# Editing an antibody against ribosomal protein uS17

The target is small ribosomal subunit protein uS17 from Leptonema illini: MKERNKNLRIVQGRVVSDAMDKTRVILLETFYTHPKFRKIVKVSRRLKIHDERNESKKDDIVQAVETRPLSRQKRHRLFKIIQRGQI

The starting antibody Fv, numbered sequentially along each chain: VH: DVQLQESGPSLVKPSQTLSLTCSVTGDSIRSGYLSWIRKFPGNRLEYMGYVSYSGYTGYNPSLKSRISITRDTSKNQYYLDLNSVTTEDTATYYCANHGGKYWGQGTLVTVSA VL: DIVLTQSPATLSVTPGNSVSLSCRASQSVGQFLHWYQQKSHESPRLLIKYALLRASGIPSRFRGRGRGTRFRLSINSVETEDFGMYFCQQSGYDLHTFGGGTKLEIK

Predicted structure:
């Protein structure tokens, strides 16, 4: 074999927009424990990813990996679709 | 619910290829990706690799020259081939979905002359 | 590769008491750290996902915390069914890794 597996760092989120060609917007979630109320709080942010084959659709849960910048806002590409949002 | 089940021989001779099948039943697989994990005597777990929905594979570097993970989406089956086995490959082999919610029951494979 | 170091290797506890298990990652895995229980002759059972969230059907006595490189699993008021092996696993990189495990046994 000429090439070894790369150990790619993953980001994960739900696709919230599939309206653009080869581009998806995913919602990333992180969690922390609220210091006062002692319960888990979800914080969300958006990330644009490249989806060369338009494989992912709205509501899919996906993973993305870093890639060379494709635009000012697009520095990740689709890696895996973990779960389909529509059957 | 999704159900996973490993199948294959329980005894393999050294230098041969270990071949296992993971059959997926219950709900339809939404992503089609699956991981293989093994547990050695002494309770050590090793992630062997996966095949993703998009067809990518990722293999543990320690196994990369010997391992192949494939799938047949029409049968909802996933396959593990591990070449050139030794007694050190004796372990219980599991298939699991990517999220780790669903695991097969595991199958013990003994590598012995 | 990302090495996960679990401590202690063995933890003896009287049922009813509480325990805390540690998992340390050699590099940041963010919140992509998961906890599994494995009893003898059973498959691993997912307890905590993404460091903090209990998996479906997991009793509230199991609680996870941590981010980055240091993680803990707490079990309040240990029950007899809780004895067994506990593993952490990271999915913050393409190739997942497991910790060496902590054996929870009756004191």
């Amino acid at each position: 074999m000429k090439e070894r597996n790369k150990n790619l760092r993953i980001v994960q989120g739900r696709v919230v927009s599939d309206a653009m060609d080869k581009t998806r917007v995913i919602l990333l979630e992180t969690f922390y424990t609220h210091p006062k109320f002692r319960k888990i709080v979800k914080v969300s942010r958006r990330l644009k990813i490249h989806d060369e084959r338009n494989e992912s659709k709205k509501d899919d849960i996906v993973q993305a990996v870093e890639t060379r910048p494709l635009s000012r806002q697009k520095r990740h590409r689709l890696f895996k679709i973990i779960q389909r949002g529509q059957i | 619910d999704v159900q996973l089940q490993e199948s294959g021989p329980s005894l393999v001779k050294p230098s041969q290829t270990l071949s296992l099948t993971c059959s997926v039943t219950g709900d339809s697989i939404r992503s089609g990706y699956l991981s293989w994990i093994r547990k050695f005597p002494g309770n050590r777990l090793e992630y062997m690799g996966y095949v993703s929905y998009s067809g990518y594979t990722g293999y543990n570097p320690s196994l990369k020259s010997r391992i192949s993970i494939t799938r047949d989406t029409s049968k909802n089956q996933y396959y593990l081939d591990l070449n050139s086995v030794t007694t050190e490959d004796t372990a219980t082999y599991y298939c699991a979905n990517h999220g780790g919610k669903y695991w097969g029951q595991g199958t013990l494979v003994t590598v012995s002359a | 590769d990302i090495v996960l170091t679990q401590s202690p290797a063995t933890l003896s506890v009287t049922p009813g008491n509480s325990v805390s298990l540690s998992c340390r990652a050699s590099q940041s895995v963010g919140q992509f750290l998961h906890w599994y229980q494995q009893k003898s002759h059973e498959s691993p059972r997912l307890l905590i996902k993404y460091a903090l969230l209990r998996a479906s059907g997991i009793p509230s006595r199991f609680r996870g915390r941590g981010r980055g490189t240091r993680f803990r699993l707490s079990i309040n008021s240990v029950e007899t069914e809780d004895f067994g092996m506990y593993f952490c696993q990271q999915s913050g990189y393409d190739l997942h890794t497991f910790g060496g495990g902590t054996k929870l046994e009756i004191k």

All structures and binding effects here are computed by a model, not measured.

## Round 1: heavy-chain S31->K / Y56->D

Q: What do lysine in CDR-H1 and aspartate in CDR-H2 do?

A: The pair ranks better and becomes the parent sequence. S31 only grazes the target, whereas K31 forms a backbone hydrogen bond with target R84 and packs against I87. Position 56 makes no steady contact either way, though neither edit is tested alone.

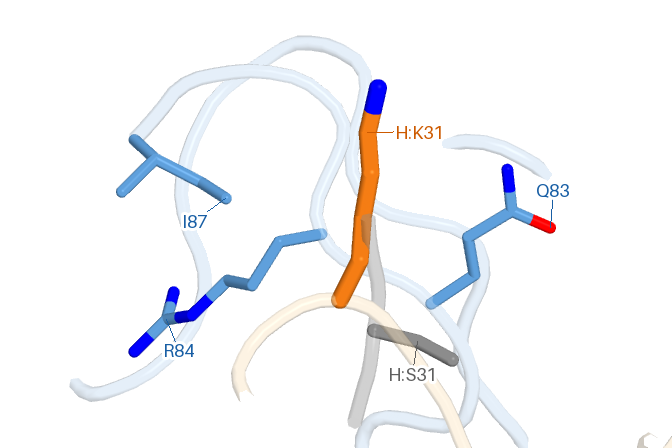
Heavy-chain S31->K by target Q83, R84 and I87, with the old side chain gray, the new orange and the target blue. Only one of the repeated predictions is pictured each time, with dashes for its possible hydrogen bonds; a bond that most other predictions lack is treated as absent in the text.

## Round 2: heavy-chain S52->D

Q: How does an acid at this CDR-H2 position fare?

A: It ranks worse and is dropped. S52 has no steady contact, while D52 forms a salt bridge with target K80, so the contacts do not explain the loss.

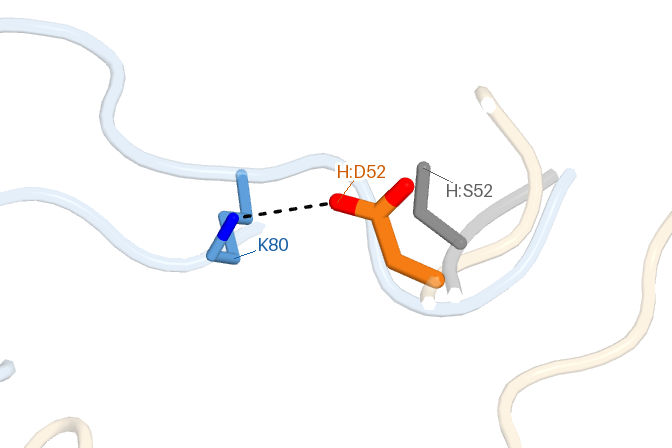
Heavy-chain S52->D beside target K80.

## Round 3: heavy-chain H98->F / light-chain D94->R

Q: What follows from editing both CDR3 loops?

A: The modelled interaction gets much weaker. F98 keeps packing on target I82 and adds Q12; R94 keeps target F79 and adds backbone hydrogen bonds with N7 and L8. These gains leave the decline unexplained, though arginine may suit this basic surface poorly.

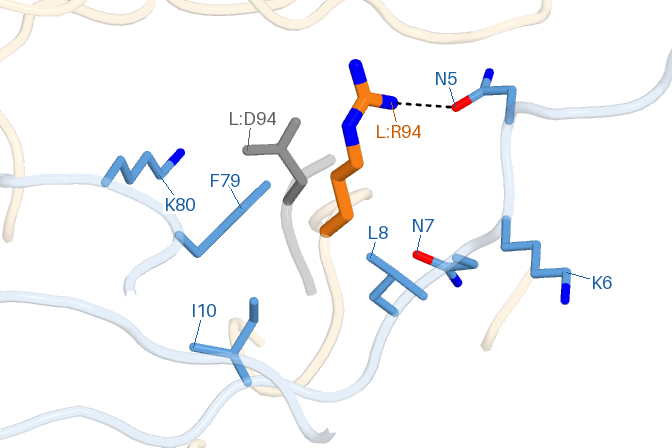
Light-chain D94->R near target N7, L8, F79 and K80.

## Round 4: heavy-chain K31->Q / light-chain Y93->Q

Q: How does glutamine do in CDR-H1 and CDR-L3?

A: The pair comes out behind in the prediction. Heavy-chain Q31 loses target R84 and I87. Light-chain Q93 trades packing along target N7, L8 and R9 for hydrogen bonds to the N5 and K6 backbone, and neighbouring G92 loses its bond to target I10.

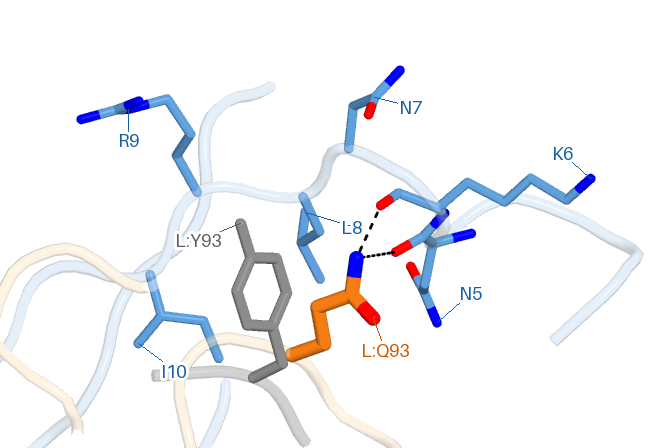
Light-chain Y93->Q along target N5 to I10.

## Round 5: light-chain G92->P / Y93->I

Q: What happens with proline and isoleucine in CDR-L3?

A: Binding is far less likely, by the model, which finds no reliable placement. In the parent sequence, G92 bonds backbone to backbone with target I10, and Y93 lies along N7 to R9. Proline, rigid and lacking an amide hydrogen, may disrupt that pairing.

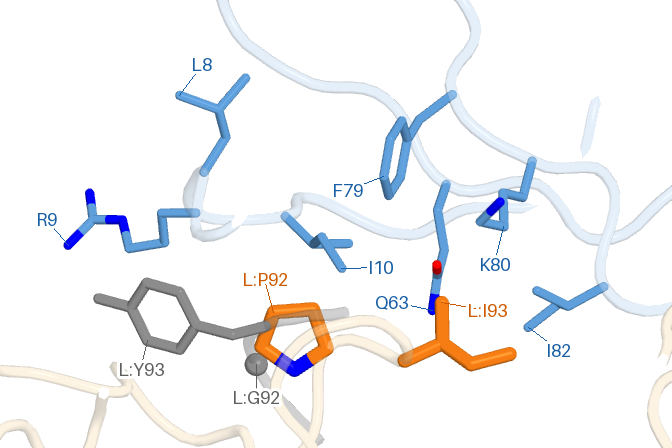
Light-chain G92->P / Y93->I overlaid on the earlier pose, near target L8, R9 and I10.

## Round 6: heavy-chain G32->S / light-chain L53->Q

Q: What comes of polar side chains in CDR-H1 and CDR-L2?

A: The variant ranks far worse, with its position uncertain. G32 only brushes target I82 and Q83, but L53 packs against target F31 and I40. Putting glutamine on that hydrophobic patch is a plausible, unisolated cause.

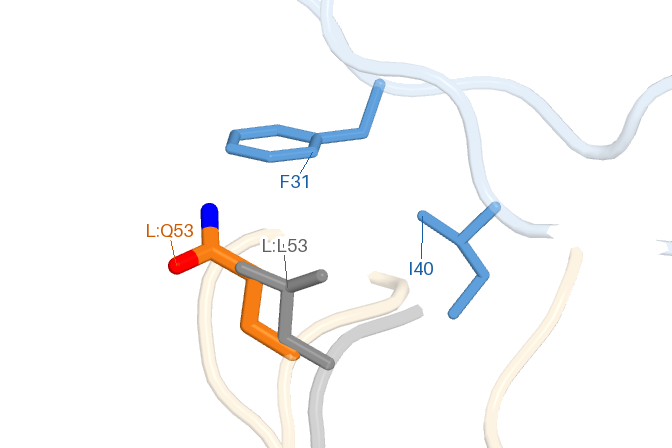
Light-chain L53->Q by target F31 and I40.

## Round 7: heavy-chain S52->D / Y53->T

Q: How does D52 fare alongside threonine in CDR-H2?

A: The predicted effect is positive, giving a new parent sequence. D52 again pairs with target K80. Where Y53 rests on target R84, the smaller T53 hydrogen-bonds to the I81 backbone and packs on I81 and I82. Since D52 alone ranks worse, T53 makes the difference, by itself or in combination.

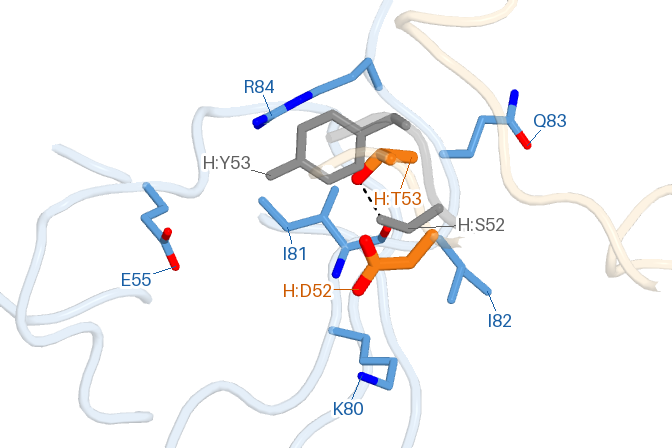
Heavy-chain S52->D / Y53->T along target K80 to R84.

## Round 8: light-chain G30->K / Y50->L

Q: What do lysine in CDR-L1 and leucine in CDR-L2 do?

A: They fall far behind in the prediction, and no dependable pose emerges. Y50 hydrogen-bonds to target Q12 and packs on F31; leucine lacks its hydroxyl and ring. G30 sits near target R9, which could repel lysine.

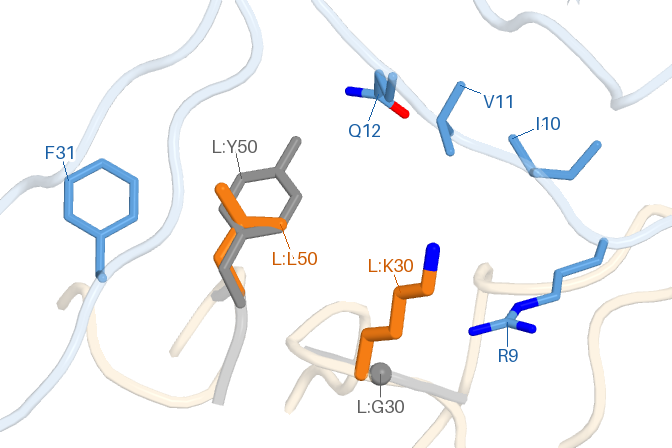
Light-chain G30->K / Y50->L near target R9, Q12 and F31.

## Round 9: heavy-chain K31->G / light-chain Q31->N

Q: What if position 31 shrinks in both chains?

A: The modelled interaction weakens. Heavy-chain G31 loses the backbone bond and packing with target R84. Light-chain N31, perhaps too short, loses glutamine's hydrogen bond and packing with target F31.

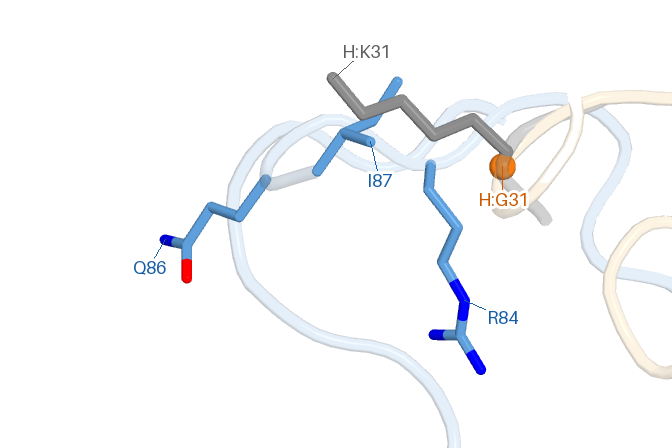
Heavy-chain K31->G near target R84, Q86 and I87.

## Round 10: heavy-chain Y33->E

Q: How does glutamate compare with tyrosine here in CDR-H1?

A: It is more likely to bind, by the model, and joins the parent sequence. E33 keeps packing on target I82, adding a backbone bond there and a salt bridge with K80. Heavy-chain D52 switches from target K80 to R4, which heavy-chain Y50 and D56 also engage. The acids now appear better distributed among the target's positive charges.

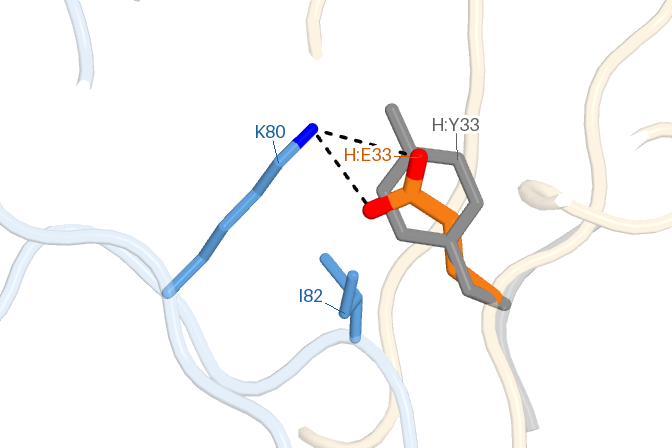
Heavy-chain Y33->E with target K80 and I82.

## Round 11: heavy-chain T53->Y / light-chain Q31->Y

Q: What does tyrosine do in CDR-H2 and CDR-L1?

A: The predicted effect is strongly negative, and the model cannot settle on a pose. The replaced T53 and Q31 hydrogen-bond to the backbone of target I81 and F31, respectively. Bulky rings may not fit these close approaches.

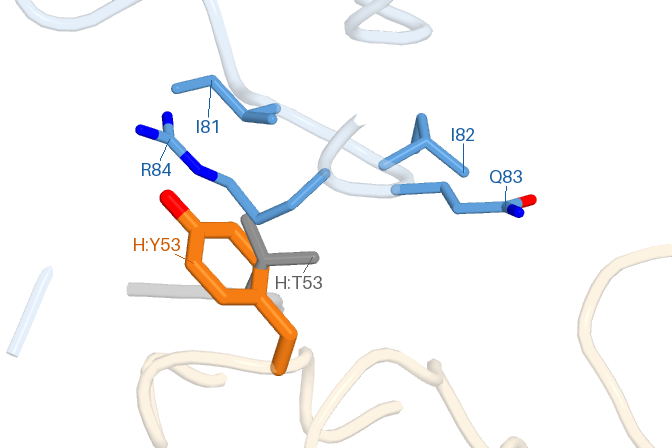
Heavy-chain T53->Y near target I81 to R84.

## Round 12: heavy-chain D56->S / light-chain S91->G

Q: How do smaller residues fare in CDR-H2 and CDR-L3?

A: They rank much worse, and the pose shifts. S56 loses aspartate's salt bridges with target K2 and R4. Position 91 hardly contacts the target either way, but glycine could loosen its loop, so either edit may be responsible.

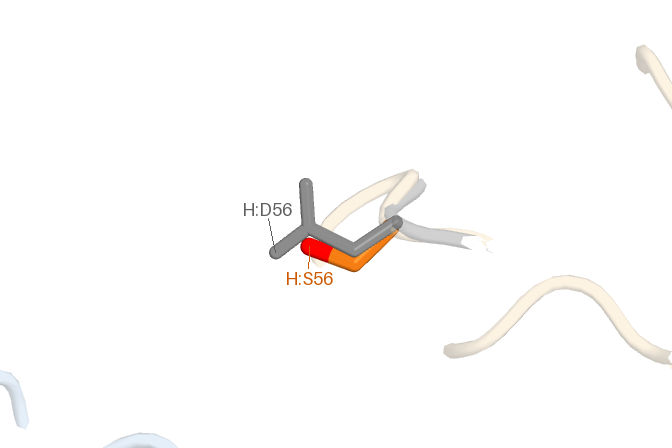
Heavy-chain D56->S, with no target residue close enough to draw.

## Round 13: heavy-chain Y50->S

Q: What happens without this CDR-H2 ring?

A: The prediction is about level, and the parent sequence stays. S50 loses the hydrogen bond to target R4 and packing on R4 and K80, while heavy-chain D56 loses its R4 salt bridge. New backbone bonds to target I81 and N7 may compensate.

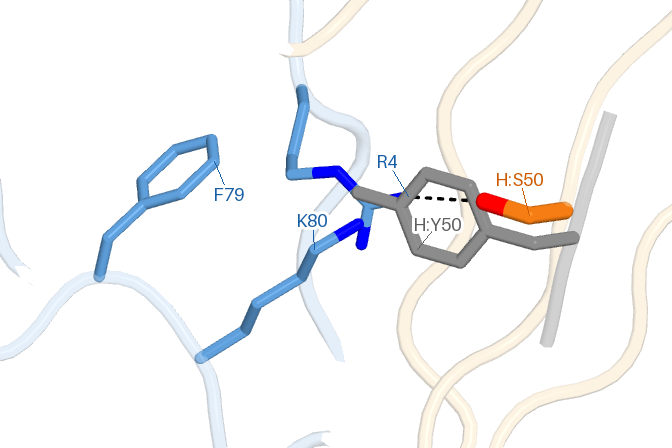
Heavy-chain Y50->S near target R4, F79 and K80.

## Round 14: light-chain Y93->M

Q: What does methionine do in this CDR-L3 position?

A: Alone, it makes binding much less likely, by the model. Y93 packs along target N7, L8 and R9, whereas M93 only skims the region. A broad ring seems to suit this stretch better than a flexible chain.

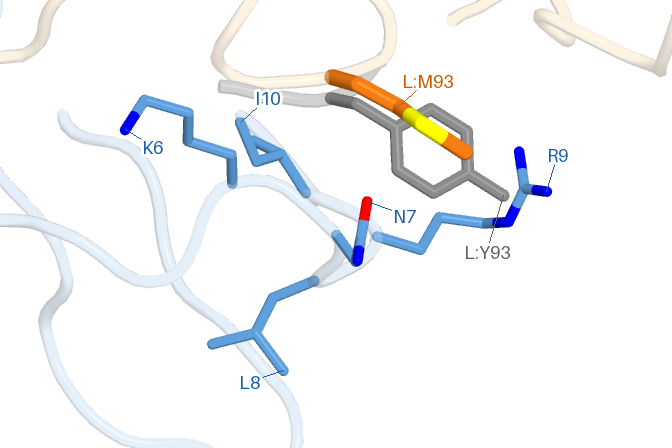
Light-chain Y93->M along target K6 to I10.

## Round 15: heavy-chain K31->N / G32->S

Q: How do asparagine and serine fare together in CDR-H1?

A: The modelled interaction gets stronger, and both enter the parent sequence. N31 gives up target I87 but keeps R84, and both new residues hydrogen-bond to target Q83. Serine's fit here points toward light-chain L53->Q as the problem in round 6, although the backgrounds differ.

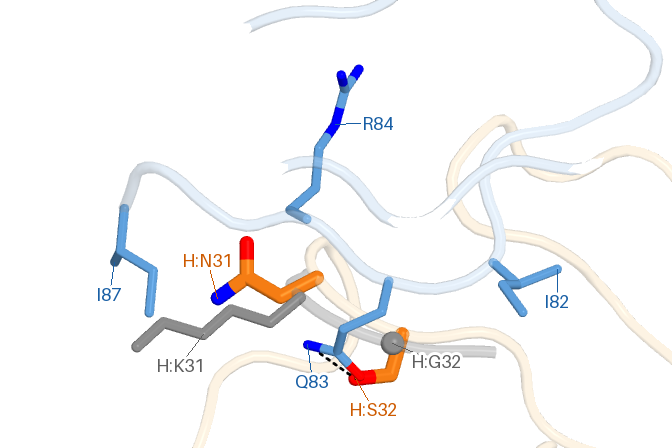
Heavy-chain K31->N / G32->S by target I82, Q83, R84 and I87.

## Round 16: light-chain G92->D / Y93->V

Q: What do aspartate and valine do in CDR-L3?

A: They come out well behind in the prediction. The backbone bond to target I10 and packing along N7 to R9 fade, and CDR-H2 loses hydrogen bonds to target K2 and R4. Losing the ring may suffice to explain this.

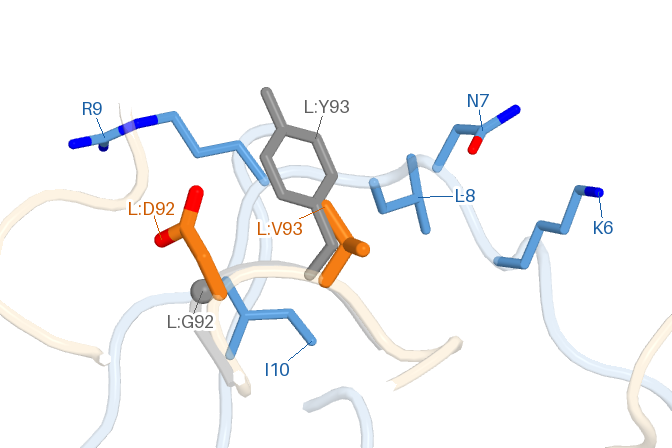
Light-chain G92->D / Y93->V along target K6 to I10.

## Round 17: heavy-chain G58->E / light-chain G30->Y

Q: What follows from replacing glycines in CDR-H2 and CDR-L1?

A: The variant ranks far worse, without a trustworthy pose. G58 and G30 make only glancing contact with target R4 and R9, respectively. Larger residues may crowd the interface or strain the loops.

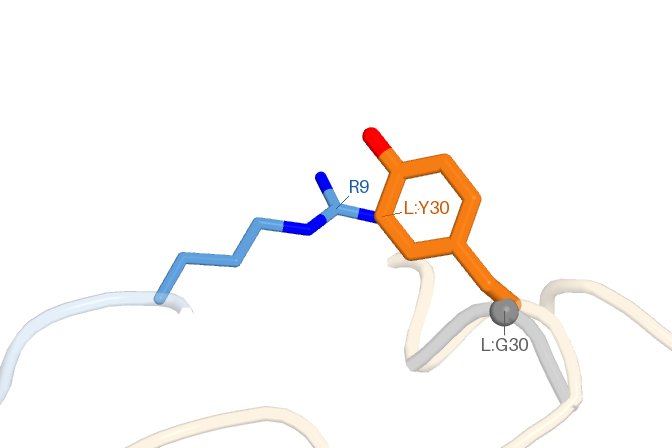
Light-chain G30->Y overlaid on the earlier pose, near target R9.

## The resulting design

The best design comes from round 15 and ranks far better than the start, with a confidently predicted interface. It carries heavy-chain S31->N / G32->S / Y33->E / S52->D / Y53->T / Y56->D.

Its sequence is: VH: DVQLQESGPSLVKPSQTLSLTCSVTGDSIRNSELSWIRKFPGNRLEYMGYVDTSGDTGYNPSLKSRISITRDTSKNQYYLDLNSVTTEDTATYYCANHGGKYWGQGTLVTVSA VL: DIVLTQSPATLSVTPGNSVSLSCRASQSVGQFLHWYQQKSHESPRLLIKYALLRASGIPSRFRGRGRGTRFRLSINSVETEDFGMYFCQQSGYDLHTFGGGTKLEIK

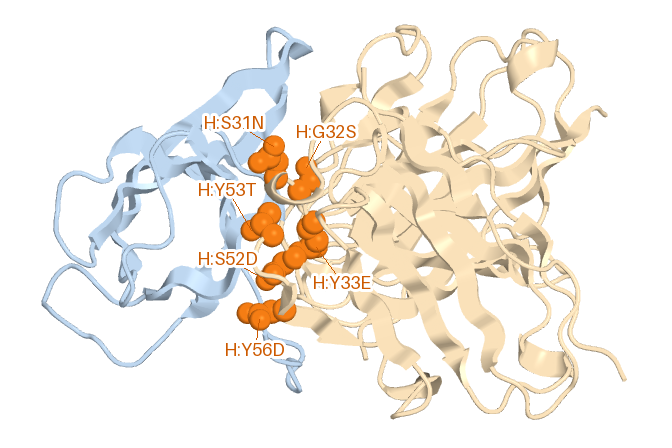
The final complex, with the target pale blue, the binder pale orange and changed side chains as orange spheres.

## What this target wants

The predictions favor acids at heavy-chain 33, 52 and 56, facing target K80 and R4, although D52 alone ranks worse. They also favor compact polar residues at heavy-chain 31, 32 and 53, hydrogen-bonding along target I81 to R84. Heavy-chain Y50 appears dispensable.

On the light chain, the clearest preference is for Y93 against target N7 to R9. Evidence from paired edits supports keeping G92 and D94 along the target backbone, Q31 and Y50 for hydrogen bonds to target F31 and Q12, and hydrophobic L53 on target F31 and I40.

The predictions argue against replacing that Y93 ring and, less certainly, against adding positive charge to the light-chain loops or bulk at light-chain 30 and heavy-chain 53 and 58.